Student: Which surface of the target does this antibody Fv cover? The target is a DNA-packaging protein from Riemerella, possibly just one domain of it.

Target sequence: MRISKQLKEKLRPDKIKSALCLELDISRSTLNRWLSKENDKIANLIVIDAINKITGLTQEEIFEKKQK

Starting design: VH: QVKLVESGGGVVQPGRSLRLSCEASGFTKDGPRIHWVRQAPGKGLEWVAVINGAGSRIYYADSVKGRFTISRDNSKNTVFMQMDSLRAEDTAVYYCHRFRIFDDTPDDYWGQGTLVTVSS VL: DIQMTQSPSTLSASVGDRVTITCRASQSIGIWLAWYQQKAGKAPKLLIYKASSLHSGVPSRFSGSGSETDFTLTISSLQPDDVATYYCQQTVSYPLTFGQGTKVEIK

Predicted structure:
Amino acid sequence: MRISKQLKEKLRPDKIKSALCLELDISRSTLNRWLSKENDKIANLIVIDAINKITGLTQEEIFEKKQK
Amino acid sequence: QVKLVESGGGVVQPGRSLRLSCEASGFTKDGPRIHWVRQAPGKGLEWVAVINGAGSRIYYADSVKGRFTISRDNSKNTVFMQMDSLRAEDTAVYYCHRFRIFDDTPDDYWGQGTLVTVSS
Amino acid sequence: DIQMTQSPSTLSASVGDRVTITCRASQSIGIWLAWYQQKAGKAPKLLIYKASSLHSGVPSRFSGSGSETDFTLTISSLQPDDVATYYCQQTVSYPLTFGQGTKVEIK
């Protein structure tokens, strides 16, 4: 799964990135790697819940929508 | 050097209380996320609870929910677990566990454990 | 809650044998599985995280595989130092449930 453009925009502020890193107990370099094109590592219910708490985005909004 | 030290275990009767401490040293200014994991004598590992670095997010296993309360004092680098209404089945070695599970380079640190015995 | 079932409960093998321990999740956990080693009287230690990633300092004879619901820990050539109990843990949702453990012994 790939992360949505909406999530990338919500995480643009440095303060929001820092809040998420603290919530998930991850380094900033780990978060930046997740936001890269090759990241599918956030498919985890604990991670998704943390993103929802910090950004307000739902699971459906966190990931790219695939039209098939 | 990162170190976790549990204390506060002992022998108590059913229905009584104990307070466990986990002192976490060698971490950065923000307190680490800490899990409690217990192991009954001769049995397997059981996850009990977690507290995030800020103390704002706390989760419990159903077996202890409503009886155990986890908290922290980051000025003392210490996580506490108040254990009320103790039962015989709470008899275990209690470990605090540091696990940066989502990080690309996860930490894995355990304390030595502290024994809680709940016995008539 | 996600249940984790390990098999076998006890395993007896000779030095040099290939040892395989399995862990099954009651629902899909993706790759979010950790393996731990625990020696008698000691705290556990992490061997494998994210199903197949070897933790720092762990001997290369240990490997992990699997995804979704079925996972395997393999010791390619059992050594005396590997006598221990092994646990899997799902790391996808709270509570972070462990398997019941697999005790590995030398014949």

Tutor: It covers parts of several helices and their connecting loops. The antibody's heavy chain, VH, meets acidic E23, D25 and D49, polar S27 and T30, basic R33, and a hydrophobic patch around L24, W34, I46 and V47. The light chain, VL, lies along K41 to I46. Binder residues carry VH or VL, target residues go unprefixed, and numbering is sequential along each chain. All structures and binding effects here are computed, not measured.

Student: Is VH D104L + VL T91I an improvement or a regression for binding?

Tutor: A large predicted regression. VH D104, in CDR-H3, forms a salt bridge with R33 and a backbone hydrogen bond to T30, whereas leucine only grazes R33. VL I91 keeps the backbone hydrogen bond to N44, so the lost acid is the likelier cause, though neither swap is isolated.

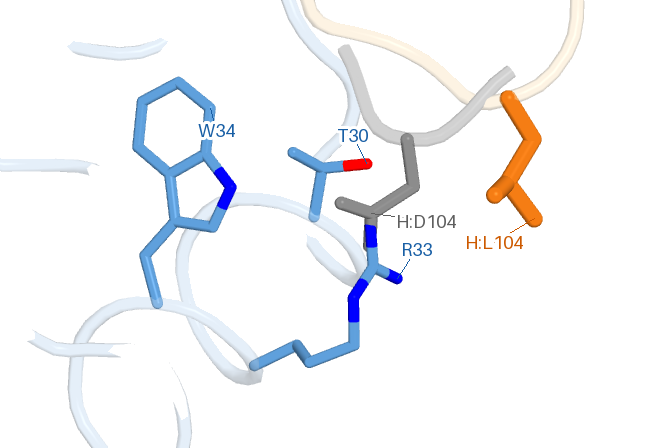
VH D104L near target T30, R33 and W34, with the old side chain gray, the new one orange and target residues blue. In every panel, a dashed line is a polar contact in that particular model; the text counts only contacts that most of the models share.

Student: Does binding survive VH F102I + VL W32N intact?

Tutor: No, it is predicted to weaken sharply. VH F102 nestles into the hydrophobic patch, while VL W32, in CDR-L1, rests against K41 and N44 and hydrogen-bonds to the A43 backbone. The candidate has no reliable placement on the target, perhaps because smaller side chains cannot replace those broad rings.

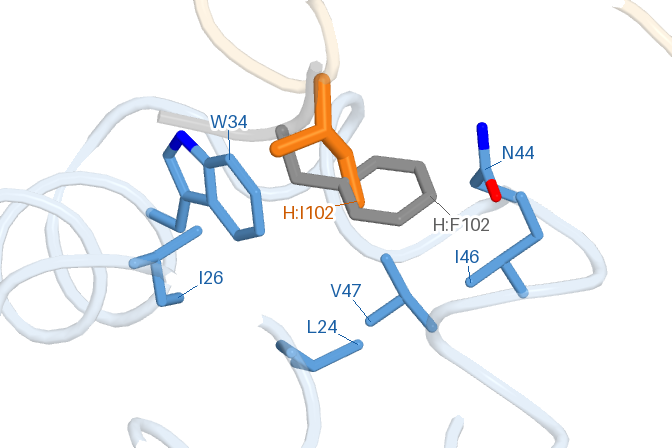
VH F102I with target L24, I26, W34, N44, I46 and V47.

Student: Would VH R100H + VL W32S be preferred over the best design so far?

Tutor: No, the starting design is predicted to bind far better. VH R100 forms a salt bridge with D25 and hydrogen-bonds to its backbone. Histidine is shorter and mostly neutral, and serine offers little of tryptophan's surface. Either could matter, but the pose is too uncertain to show new contacts.

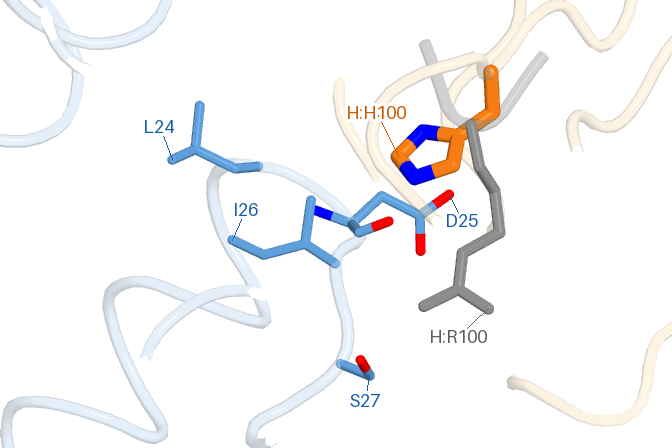
VH R100H beside target L24, D25, I26 and S27.

Student: What does VH D104S + VL S93T do to the interaction?

Tutor: It loosens it, by prediction. VL T93 touches L45 just as serine does, but VH S104 loses the contact with T30 and the salt bridge to R33. That again suggests the acid matters. A new hydrogen bond from VH Y59 to D49 apparently cannot compensate.

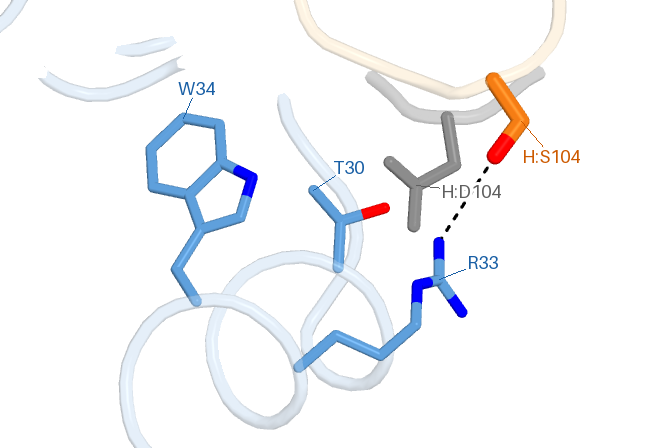
VH D104S with target T30, R33 and W34.

Student: What is your best estimate for VH R100E + VL S93F: stronger, weaker or preserved binding?

Tutor: Much weaker, by this estimate, with no trustworthy pose. Glutamate puts a negative charge where arginine pairs with D25, which should be repulsive. Phenylalanine may also crowd L45, but the two effects cannot be separated.

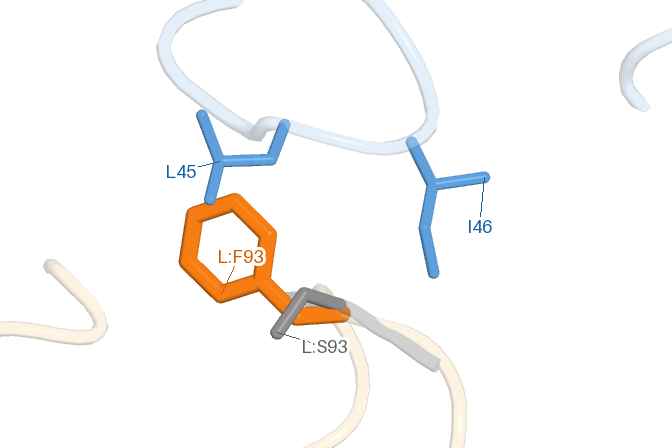
VL S93F laid onto the earlier design's pose, next to target L45 and I46.

Student: How does binding shift, if at all, with VH R98K + VH D104Q?

Tutor: Predicted binding shifts downward. VH R98 forms a salt bridge with D25, yet lysine makes no lasting contact despite sharing its charge. The bridge from VH R100 to D25 goes too, and neutral VH Q104 merely brushes R33 and E38. Charge pairing suffers on both sides of CDR-H3.

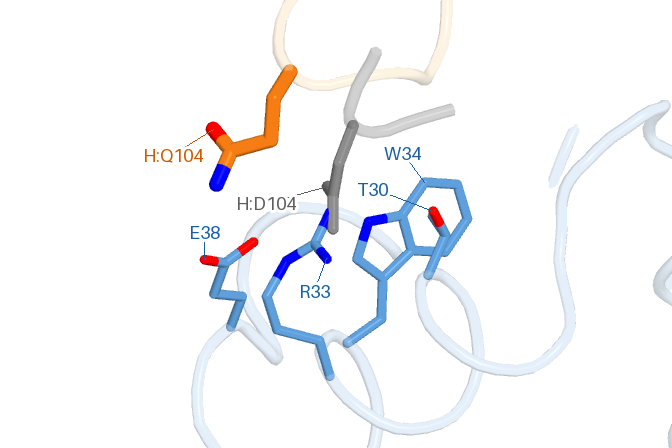
VH D104Q among target T30, R33, W34 and E38.

Student: Is VL W32Q + VL Y94M a step forward or back?

Tutor: A long step back in predicted binding. The swaps remove the tryptophan against K41 and N44 and the CDR-L3 tyrosine against I46, and no dependable pose emerges. Flexible side chains may be poor substitutes for these flat, rigid rings.

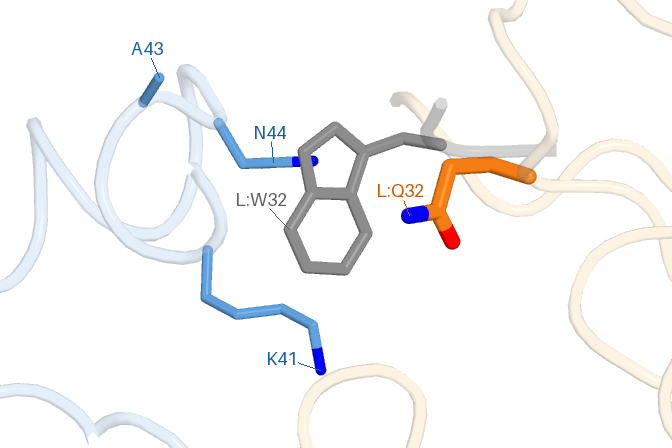
VL W32Q alongside target K41, A43 and N44.

Student: Does binding hold up under VH R100I + VL Y94L?

Tutor: No, it is expected to fall steeply. Isoleucine cannot form arginine's salt bridge with D25, and leucine offers I46 a smaller, differently shaped partner. With the placement unresolved, both explanations remain inferences.

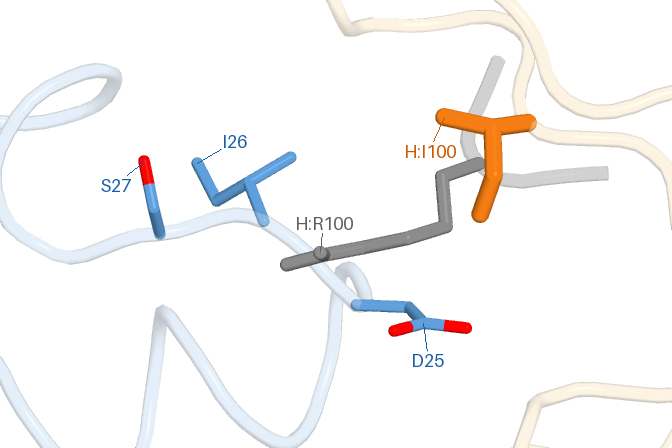
VH R100I near target D25, I26 and S27.

Student: Would you choose VH R33Q + VL L96M for engaging the target?

Tutor: Yes, it is predicted to bind better, and it becomes the best design so far. In CDR-H1, VH Q33 still touches D25 but gives up arginine's hydrogen bond to the E23 backbone. VH N52 takes over that bond, VH S56 bonds to E23, and VH A54 meets L22. VL M96, like the leucine, hardly reaches I46. CDR-H2 may be settling closer, though neither swap alone can be credited.

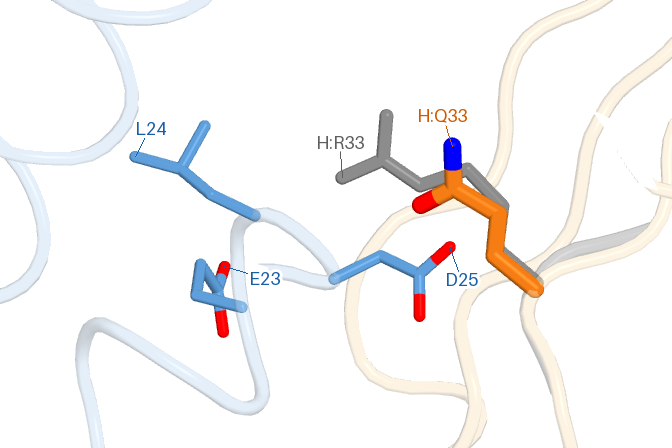
VH R33Q with target E23, L24 and D25.

Student: On that background, what does VH R57E + VL Y94L do to the interaction?

Tutor: It greatly loosens the modelled interaction, leaving no credible pose. VH R57, in CDR-H2, forms salt bridges with E23 and D49, and glutamate would probably repel both. The ring against I46 is also gone, so charge may not be the whole story.

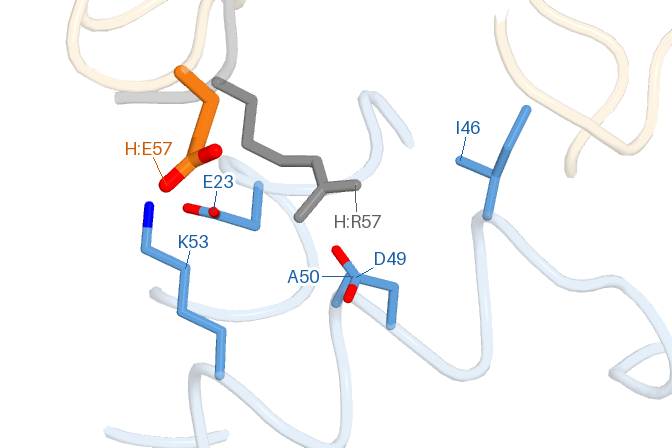
VH R57E laid onto the earlier design's pose, with target E23, I46, D49, A50 and K53.

Student: Would you estimate that VH F102W + VH D104Y strengthens, weakens or preserves binding?

Tutor: Weakens it greatly, by this estimate. Tryptophan stays in the hydrophobic patch but trades I46 for I26. Tyrosine leans on R33 without aspartate's salt bridge or its hydrogen bonds to T30. VH R100 also loses its bridge to D25, so added bulk seems a poor exchange for polar contacts.

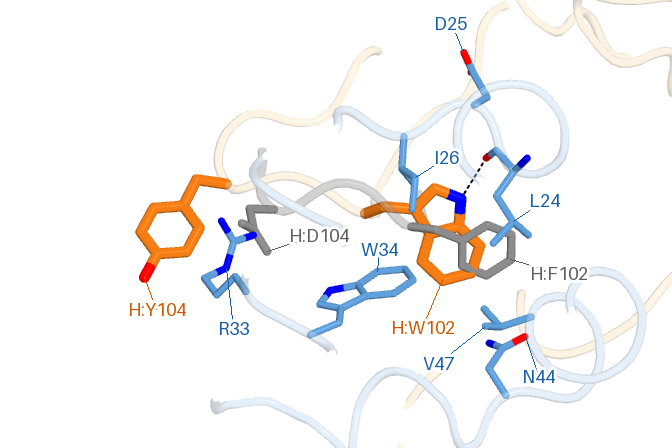
VH F102W + VH D104Y with target L24, D25, I26, R33, W34, N44 and V47.

Student: Which way, if any, does binding move with VH A54V + VL V92N?

Tutor: Upward, in the prediction, and both swaps carry forward. VH V54 keeps alanine's contact with L22, using a larger hydrophobic side chain. VL N92 gives up valine's contact with N44, retains the backbone pairing with L45 and I46, and adds a hydrogen bond to the L45 backbone. Either change could be responsible.

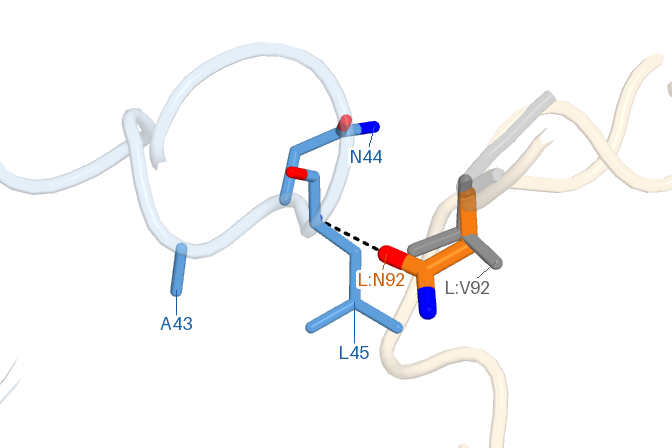
VL V92N beside target A43, N44 and L45.

Student: Is VH I101P + VL S93A an improvement or a regression?

Tutor: A predicted improvement, making it the best design so far. Neither isoleucine nor proline at VH 101 holds a steady target contact, and VL A93 touches L45 as serine does. Elsewhere, VH D103 gains contact with I26 and VL I31 with K41, although VH D104 nears like-charged E38. Proline might stiffen CDR-H3, but the contacts do not clearly explain the gain.

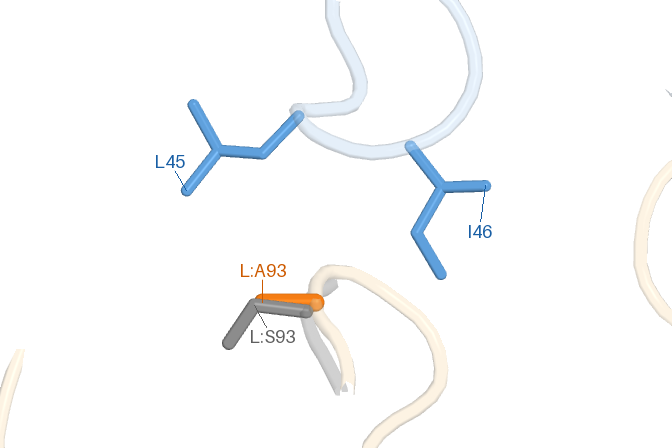
VL S93A next to target L45 and I46.

Student: Does binding come through VH F99Y + VH R100Y intact?

Tutor: No, predicted binding drops heavily. VH 99 loses its faint contact with D25. VH Y100 lies against L24, D25 and I26 and hydrogen-bonds to the L24 backbone, but the salt bridges from VH 100 and VH R98 to D25 both disappear. A new bridge from VH D104 to K41 seems not to offset leaving that acid without them.

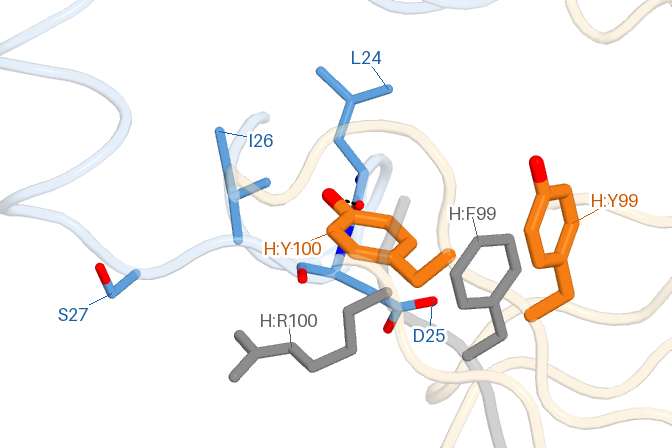
VH R100Y + VH F99Y with target L24, D25, I26 and S27.

Student: Would VH F99M + VH D103E be preferred for engaging the target?

Tutor: No, the best design so far is predicted to bind better. Methionine skims D25 as phenylalanine does. VH E103 keeps aspartate's hydrogen bonds to S27 and T30 but lies against S27 instead of I26, and VH D104 loses its backbone bond to T30. The longer acid may nudge the loop out of position.

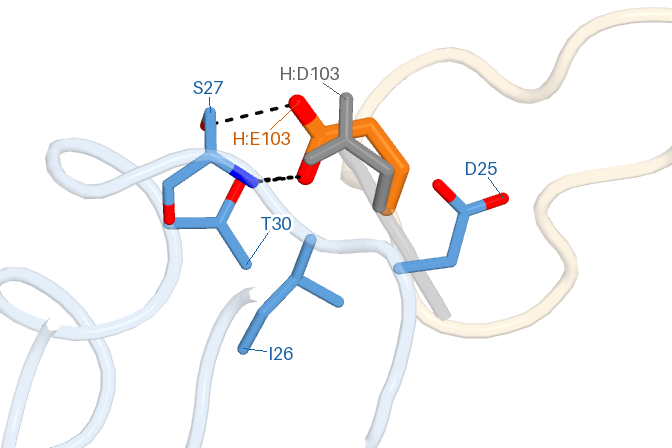
VH D103E near target D25, I26, S27 and T30.

Student: Which design comes out best overall?

Tutor: The one with VH R33Q + VH A54V + VH I101P + VL V92N + VL S93A + VL L96M. It is predicted to bind far better than the start, with a confidently modelled interface.

Final design: VH: QVKLVESGGGVVQPGRSLRLSCEASGFTKDGPQIHWVRQAPGKGLEWVAVINGVGSRIYYADSVKGRFTISRDNSKNTVFMQMDSLRAEDTAVYYCHRFRPFDDTPDDYWGQGTLVTVSS VL: DIQMTQSPSTLSASVGDRVTITCRASQSIGIWLAWYQQKAGKAPKLLIYKASSLHSGVPSRFSGSGSETDFTLTISSLQPDDVATYYCQQTNAYPMTFGQGTKVEIK

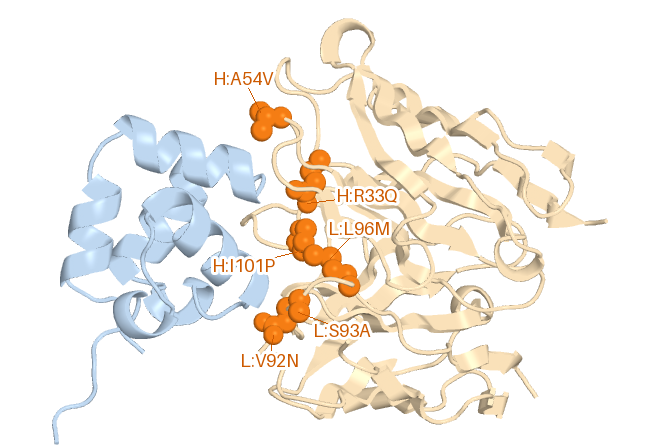
The whole final complex, with the target pale blue, the binder pale orange and side chains that differ from the start as orange spheres.

Student: So what does this target want from a binder?

Tutor: The predictions favor matched charges around a hydrophobic center. That means arginines at VH 98 and VH 100 for D25, arginine at VH 57 for E23 and D49, and aspartates at VH 103 and VH 104 for S27, T30 and R33. VH F102 fills the hydrophobic patch, VL W32 covers K41 and N44, and VL Y94 meets I46.

The predicted gains lie around that core: glutamine at VH 33, valine at VH 54, proline at VH 101, asparagine at VL 92, alanine at VL 93 and methionine at VL 96. Since swaps come in pairs, each residue's share is uncertain. The predictions argue against neutralizing or reversing the core charges, lengthening VH D103, or replacing those aromatic side chains.